# Fitting a minibinder to a Coxiella O-methyltransferase

A phenylalanine at the start of a largely hydrophobic helix marks this site on the ubiquinone biosynthesis O-methyltransferase of Coxiella burnetii. All structures and binding outcomes here are computed, not measured.

Target sequence: MTPSEQNIDKEELAKFSDLAQDWWNPAGKMKPLHLINPVRLKYIEQQITLKGKHVLDVGCGGGLLSEALAKHGAIVTGVDMSESLIDVAKNHAEQQQLNINYQCQDIEILTKDAQRFDIITCMELLEHVPDPQRMIKNCAALIKPGGKLFFSTINRNFKAYLYTIVGAEYVFNLLPKGTHDYAQFIRPSELTQWAESGGLRLLDITGIHYHPLKNEFDLSRDVSVNYLACFTHE

Starting minibinder: MEEKIKRLPELFAMYPRKDLVLILYLYVFPLSYRETGKLLGISEEEVREMAENVERKFGPIWKEILELNEEIEEEEQ

Predicted starting complex, target first:
Amino acid sequence: MTPSEQNIDKEELAKFSDLAQDWWNPAGKMKPLHLINPVRLKYIEQQITLKGKHVLDVGCGGGLLSEALAKHGAIVTGVDMSESLIDVAKNHAEQQQLNINYQCQDIEILTKDAQRFDIITCMELLEHVPDPQRMIKNCAALIKPGGKLFFSTINRNFKAYLYTIVGAEYVFNLLPKGTHDYAQFIRPSELTQWAESGGLRLLDITGIHYHPLKNEFDLSRDVSVNYLACFTHE
Amino acid sequence: MEEKIKRLPELFAMYPRKDLVLILYLYVFPLSYRETGKLLGISEEEVREMAENVERKFGPIWKEILELNEEIEEEEQ
């Protein structure tokens, strides 16, 4: 198999790899991830107790969510296809004296191992891979029966376009232009259908809302922009 | 429809950044004039005056944007 048959967009990989050295700067180019990270953790803790759980963080990047999970008692494995982001994640976890198993690895290779996880997180990744359904199926193959999978992504509608592409990329320059491709945004109905075809059942879907005056994100019933979903394997 | 979506960044690039910021605050989030004034460091009345000017400039275009949004929702259903 050639690298081009892997579920990876090399241009997307390069974009995120170029952000590696600024990843842990909360005032830098990754500021939106730093702001949303507490909200992602809050959502996960509402659905399942983390202490003692084996968690796989798919598309872990430079480790923001993986470290938050580990600090709350989870046994974390983080995987990402970017060597530079995994290097950043390893170095930062060492500085924080956290034991996290980081791998620069294709998730599909992990499906060949015997290990299965209590919790899988796949946050802000599906809209950046060529085949999000294949990614979901690989996650479903790695979860224990009764375990919980968490996805986050961006809805495909006009409001999400205005918030992300016009707002974040074009007007406020919080992200490089071209970071997001509207066609790759995922409706909640699409995510649910793909996950159910892989044997998963939807437990919850919750939106994320940005409060400009507080400069904070919080959970919301409005799923029109960013949203989180929790599934289980029946 | 995809051609209209691809033209949106070019359409918005035709306007000063300050006008786009105001549009996002007032029509996309949305925020009140008072809340917008707090973010911009100006009075509520100054926001109102700026909003009236922006609405005059953007009124015709805003209708086109709303029509495009309806087409997007219908095609993706």
């Amino acid at each position: 198999m050639t690298p081009s048959e892997q579920n990876i967009d090399k241009e997307e990989l390069a974009k995120f790899s170029d952000l590696a050295q600024d990843w842990w700067n909360p005032a830098g180019k990754m500021k939106p991830l730093h702001l949303i990270n507490p909200v992602r953790l809050k959502y996960i803790e509402q659905q399942i107790t983390l202490k003692g759980k084996h968690v796989l963080d798919v598309g872990c990047g430079g480790g923001l969510l993986s470290e938050a999970l580990a600090k709350h008692g989870a046994i974390v494995t983080g995987v990402d296809m970017s060597e530079s982001l995994i290097d950043v994640a390893k170095n930062h976890a060492e500085q924080q004296q956290l034991n996290i198993n980081y791998q620069c690895q294709d998730i599909e290779i992990l499906t060949k191992d015997a290990q299965r996880f209590d919790i899988i997180t796949c946050m802000e990744l599906l809209e950046h891979v060529p085949d999000p359904q294949r990614m979901i199926k690989n996650c479903a193959a790695l979860i224990k029966p009764g375990g919980k999978l968490f996805f986050s992504t961006i809805n495909r509608n006009f409001k999400a376009y205005l918030y992300t592409i016009v707002g974040a990329e074009y007007v406020f320059n919080l992200l490089p232009k071209g970071t997001h491709d509207y066609a790759q945004f995922i409706r909640p109905s699409e995510l649910t259908q793909w996950a159910e075809s892989g044997g998963l059942r939807l437990l919850d879907i919750t939106g994320i809302h940005y409060h400009p005056l507080k400069n904070e994100f919080d959970l919301s019933r409005d799923v029109s922009v960013n949203y989180l979903a929790c599934f289980t394997h029946e | 429809m995809e051609e209209k979506i691809k033209r949106l960044p070019e359409l918005f690039a035709m306007y000063p950044r300050k006008d786009l910021v105001l549009i996002l605050y007032l029509y996309v989030f949305p925020l009140s004039y008072r809340e917008t004034g707090k973010l911009l460091g100006i009075s509520e009345e100054e926001v109102r005056e700026m909003a009236e000017n922006v609405e005059r400039k953007f009124g015709p275009i805003w209708k086109e944007i709303l029509e495009l949004n309806e087409e997007i929702e219908e095609e993706e259903q």

The 77-residue starting design, which has no reliable modelled pose, is the first baseline. Residues numbered above 77, including that phenylalanine, Phe158, belong to the target.

## Around the target's Pro212 loop

Trial 1, Phe29Ile, leaves computed binding about level. The isoleucine, in a binder loop, only grazes target Tyr163 and Pro212, and the baseline offers no dependable contacts for comparison. Phe29 stays.

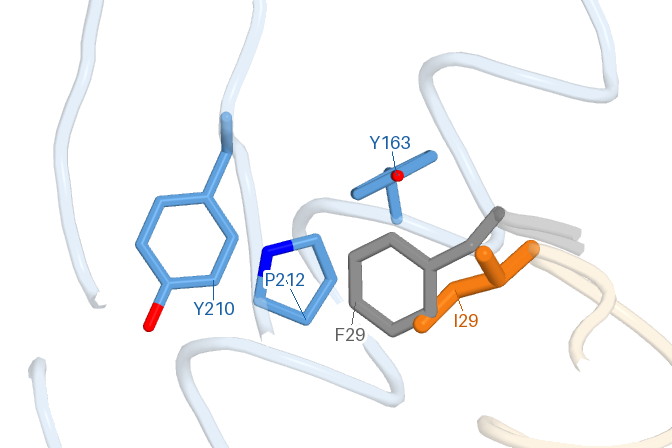
Phe29Ile, with the old side chain in gray, the new one in orange, and target Tyr163, Tyr210 and Pro212 in blue. Throughout, dashed lines are the polar contacts of just the one model drawn; a bond that most other predictions lack is treated as absent in the text.

Trial 2, Leu39Tyr in binder helix 3, slightly underperforms in silico and is dropped. Neither version settles into a trustworthy pose, so contacts cannot explain the cost of the larger, more polar side chain.

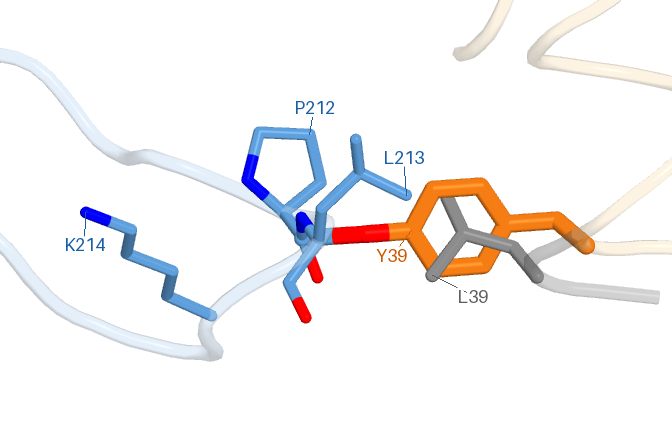
Leu39Tyr with target Pro212, Leu213 and Lys214.

Trial 3 makes Tyr25Trp in helix 2, and computed binding hardly moves. The tryptophan rests against target Pro212. Aromatic rings often pair well with proline, but this contact brings no clear benefit, and Tyr25 remains.

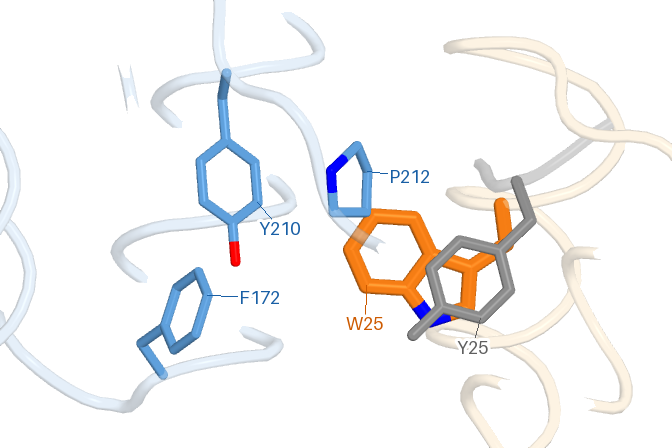
Tyr25Trp with target Phe172, Tyr210 and Pro212.

Trial 4, Leu8Phe + Phe29Leu, roughly matches the baseline in silico. Phe8 in helix 1 meets target Phe158 and Tyr161, while Leu29 lies against Tyr163 and Pro212. Both find hydrophobic partners, yet the pair offers no advantage and is not kept.

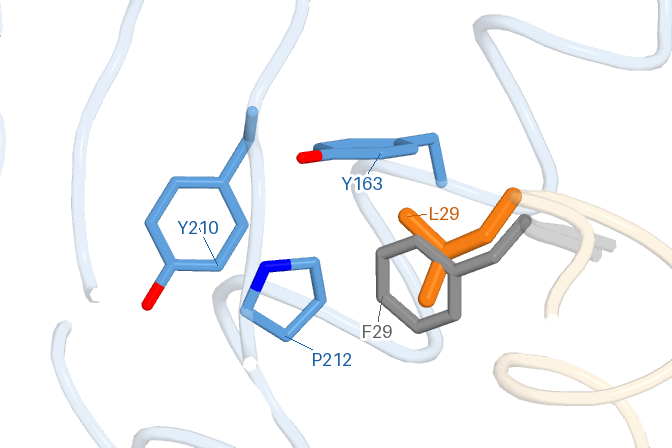
Phe29Leu with target Tyr163, Tyr210 and Pro212.

## Along the target helix from Phe158 to Tyr170

With Arg17Tyr in trial 5, computed binding goes up slightly. The tyrosine, in binder helix 2, contacts target Ile165, Glu169 and Leu175 and hydrogen-bonds to Glu169. A ring tipped with a hydroxyl plausibly suits this mix of nonpolar and acidic surface better than a flexible arginine does. Tyr17 enters the baseline.

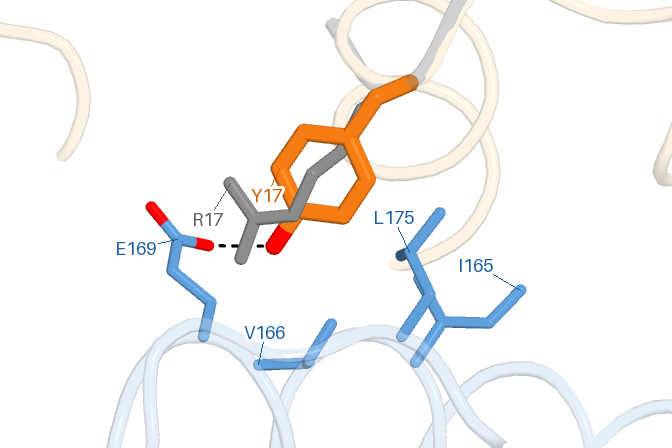
Arg17Tyr, with the old binder overlaid on the new pose, beside target Ile165, Val166, Glu169 and Leu175.

Trial 6, Leu8Met + Leu24Val + Asn53Asp, outperforms that baseline in silico. Met8 keeps leucine's contacts with target Phe158 and Tyr182 but leaves Asn157. The smaller Val24 in helix 2 holds Leu162 and Val166 while giving up Tyr163. Position 53 in helix 4 has no persistent target contact in either form.

Elsewhere, binder Ile72 now leans on target Arg187 and binder Glu73 forms a salt bridge with it, although binder Glu76 approaches the like-charged Glu190. No single change can take the credit, and all three carry forward.

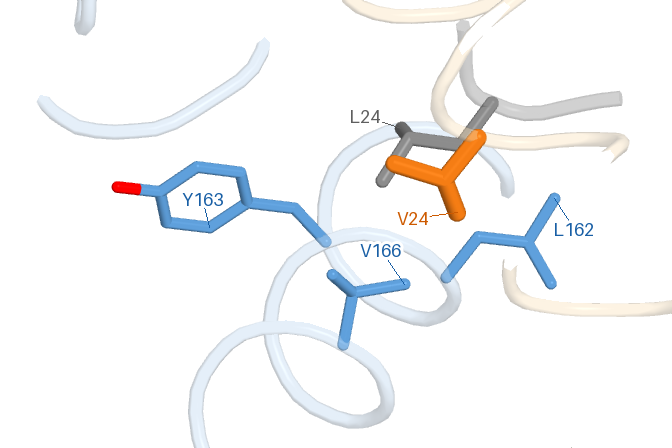
Leu24Val with target Leu162, Tyr163 and Val166.

In trial 7, Met8Phe sends computed binding down. The ring retains target Phe158 and Tyr182 and adds Asn157. Some contacts appear elsewhere, but binder Ile5 loses Ala183, Val21 loses Val166 and Phe29 loses Tyr210. Phe8 brings no net penalty alongside Phe29Leu in trial 4, so the rigid ring may simply fit this particular pose less well than flexible methionine. Met8 stays.

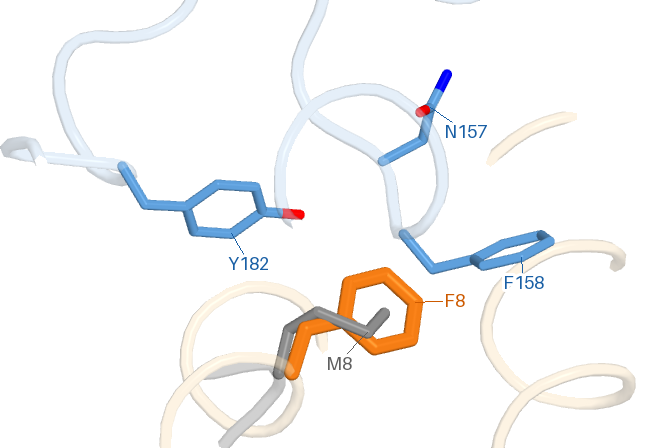
Met8Phe with target Asn157, Phe158 and Tyr182.

## The flanks of the site

Trial 8, Glu76Asp in the binder's tail, underperforms in silico. Aspartate preserves the salt bridges to target Arg156 and Arg187, and it remains near the negative charge of Glu190 without resting against it. Farther away, binder Met8 and Pro9 lose Tyr182, amid other rearrangements. The shorter side chain may reach the arginines at the expense of packing elsewhere. Glu76 is retained.

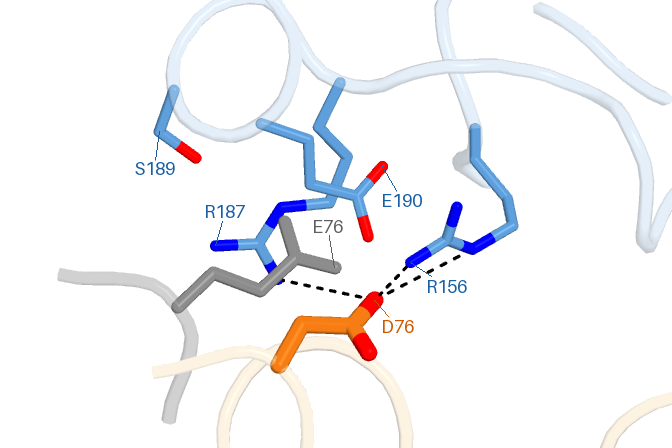
Glu76Asp with target Arg156, Arg187, Ser189 and Glu190.

Trial 9 combines Pro9Glu + Tyr17Arg + Asn69Ser, and computed binding falls. The pose shifts. In helix 1, Glu9 keeps target Tyr161 but loses proline's contact with Tyr182. Arg17 exchanges tyrosine's light touch on Ile165 and Glu169 for contact with Val171 and a hydrogen bond to its backbone. In helix 4, Ser69 sits against Phe158, where asparagine only skims Asn157, Phe158 and Arg187. The loss cannot be assigned to one change, and none is kept.

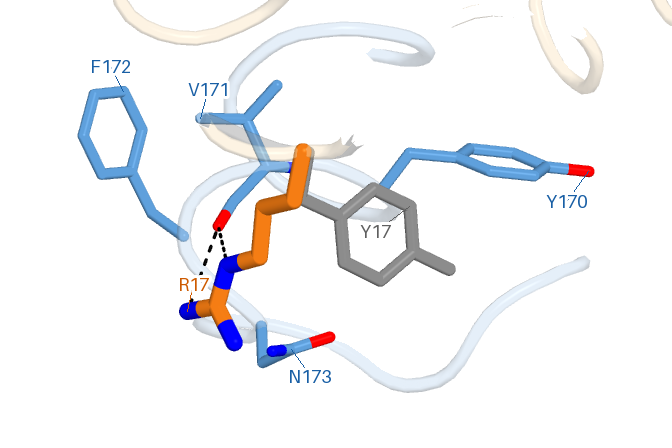
Tyr17Arg, with the old binder overlaid on the new pose, beside target Tyr170, Val171, Phe172 and Asn173.

Glu35Ile in helix 3, trial 10, lowers computed binding. Both side chains contact target Leu213, so the added hydrophobicity finds no new partner. Binder Phe12, Val21 and Val24 lose Phe158, Val166 and Leu162 respectively, which perhaps outweighs gains such as binder Leu20 reaching Val166. Glu35 stays.

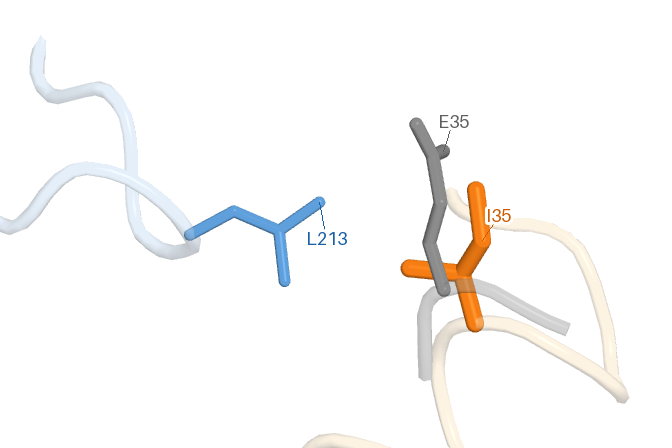
Glu35Ile with target Leu213.

## Facing target Phe158, Lys159 and Leu162

Trial 11, Ile23Leu + Tyr27Glu in helix 2, outperforms the baseline in silico by a wide margin. Before and after, position 23 only brushes target Leu162 and position 27 only brushes Lys159, so their direct contacts do not explain the gain. Elsewhere, binder Phe12 gains Ile165 and Leu20 gains Leu162, while Ile72 and Glu76 stop packing against Arg187 and Glu190 respectively.

Leucine may help the helix seat, and glutamate may complement the lysine's charge, though no salt bridge appears. Their effects cannot be separated, and both join the baseline.

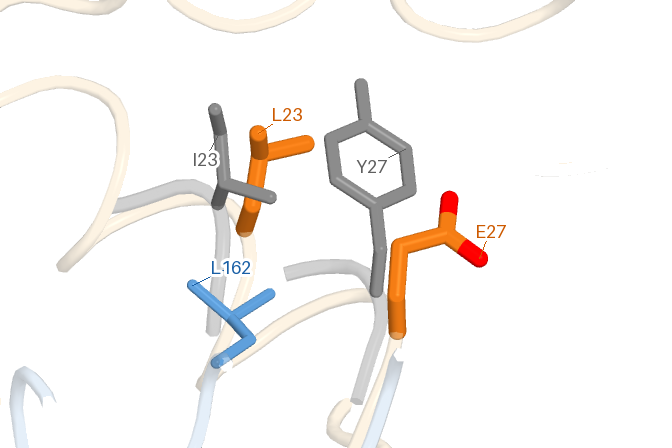
Ile23Leu + Tyr27Glu with target Leu162.

For trial 12, Asn69Glu, computed binding goes down. Like asparagine, glutamate contacts target Phe158 and hydrogen-bonds to its backbone, and it also reaches Asn157. However, binder Phe12 loses Ile165, and Tyr17 no longer packs against Glu169. The longer, charged side chain may disturb the fit farther along the target helix. Asn69 remains.

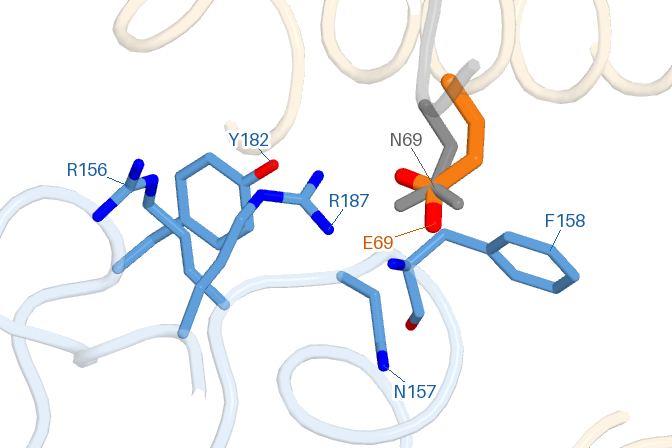
Asn69Glu with target Arg156, Asn157, Phe158, Tyr182 and Arg187.

Trial 13, Tyr17Met + Leu23Val, underperforms in silico. Methionine touches target Tyr170, giving up tyrosine's contacts with Val166 and Glu169, including the hydrogen bond. Val23 meets Leu162 more fully than leucine does, but binder Phe12 loses Ile165. A cost from removing the tyrosine would agree with trial 5, although the valine may contribute. Both changes are discarded.

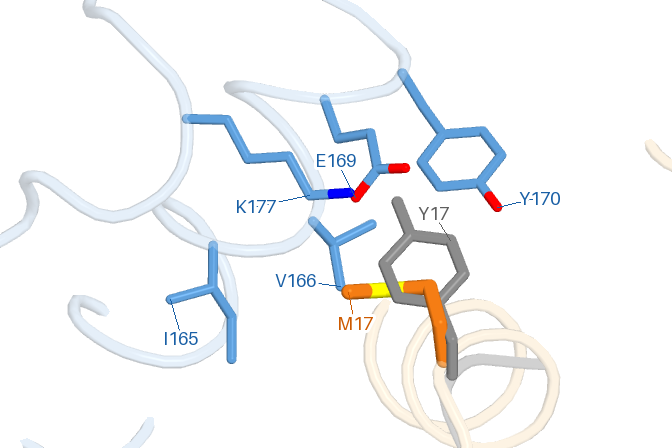
Tyr17Met with target Ile165, Val166, Glu169, Tyr170 and Lys177.

Trial 14 introduces Leu20Glu + Val28Gln in helix 2, and computed binding drops sharply. In the baseline, Leu20 covers target Leu162, and Val28 nestles against Lys159, Leu162 and Tyr163. The variant has no dependable pose. Burying charged or polar groups on this nonpolar surface is probably costly, though neither change is tested alone. The baseline stands.

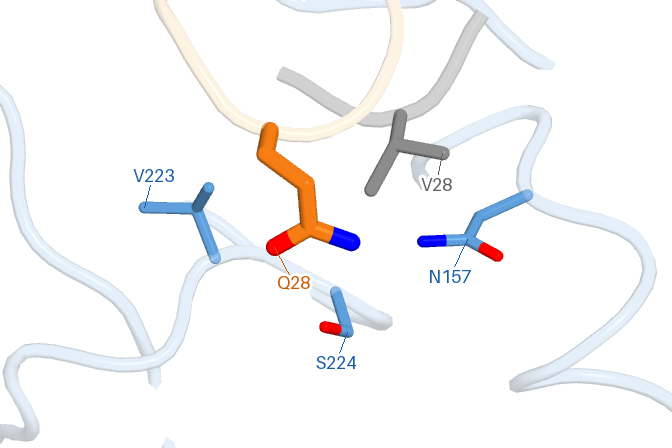
Val28Gln, with the old binder overlaid on the new pose, beside target Asn157, Val223 and Ser224.

## The whole interface

The best design comes from trial 11 and carries Leu8Met + Arg17Tyr + Ile23Leu + Leu24Val + Tyr27Glu + Asn53Asp. It far outperforms the start in silico, and its interface is predicted with confidence.

Final sequence: MEEKIKRMPELFAMYPYKDLVLLVYLEVFPLSYRETGKLLGISEEEVREMAEDVERKFGPIWKEILELNEEIEEEEQ

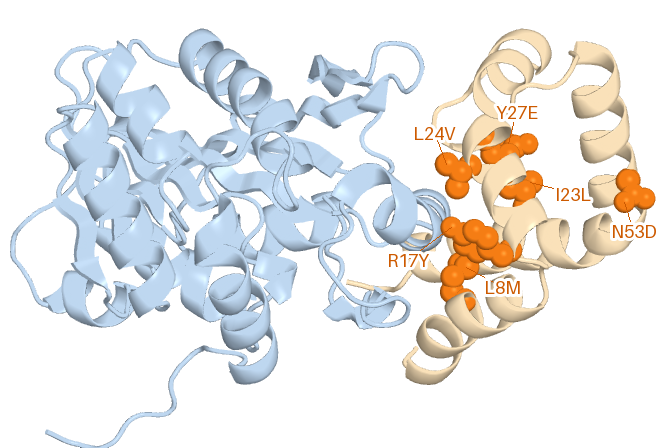
The final complex, with the target in pale blue, the binder in pale orange and side chains that differ from the start as orange spheres.

The predictions favor a hydrophobic binder face along target Phe158, Tyr161, Leu162, Ile165 and Val166. Binder Met8, Phe12, Trp62, Ile65 and Leu66 gather around Phe158, with Pro9 against Tyr161 and Tyr182. The aliphatic Leu20, Val21, Val24 and Val28 follow the target helix, while Phe29, Leu31 and Leu39 cover the Pro212 loop.

For polar contacts, they favor tyrosine at binder position 17, bonded to target Glu169, and asparagine at 69, bonded to the Phe158 backbone. Leu23 and Glu27 are favored as a pair. They argue against placing polar residues at 20 and 28 together and, in this pose, against phenylalanine at 8, isoleucine at 35, glutamate at 69 and aspartate at 76. Each of those single changes keeps its main local contacts yet lowers computed binding, apparently by unsettling the packing elsewhere.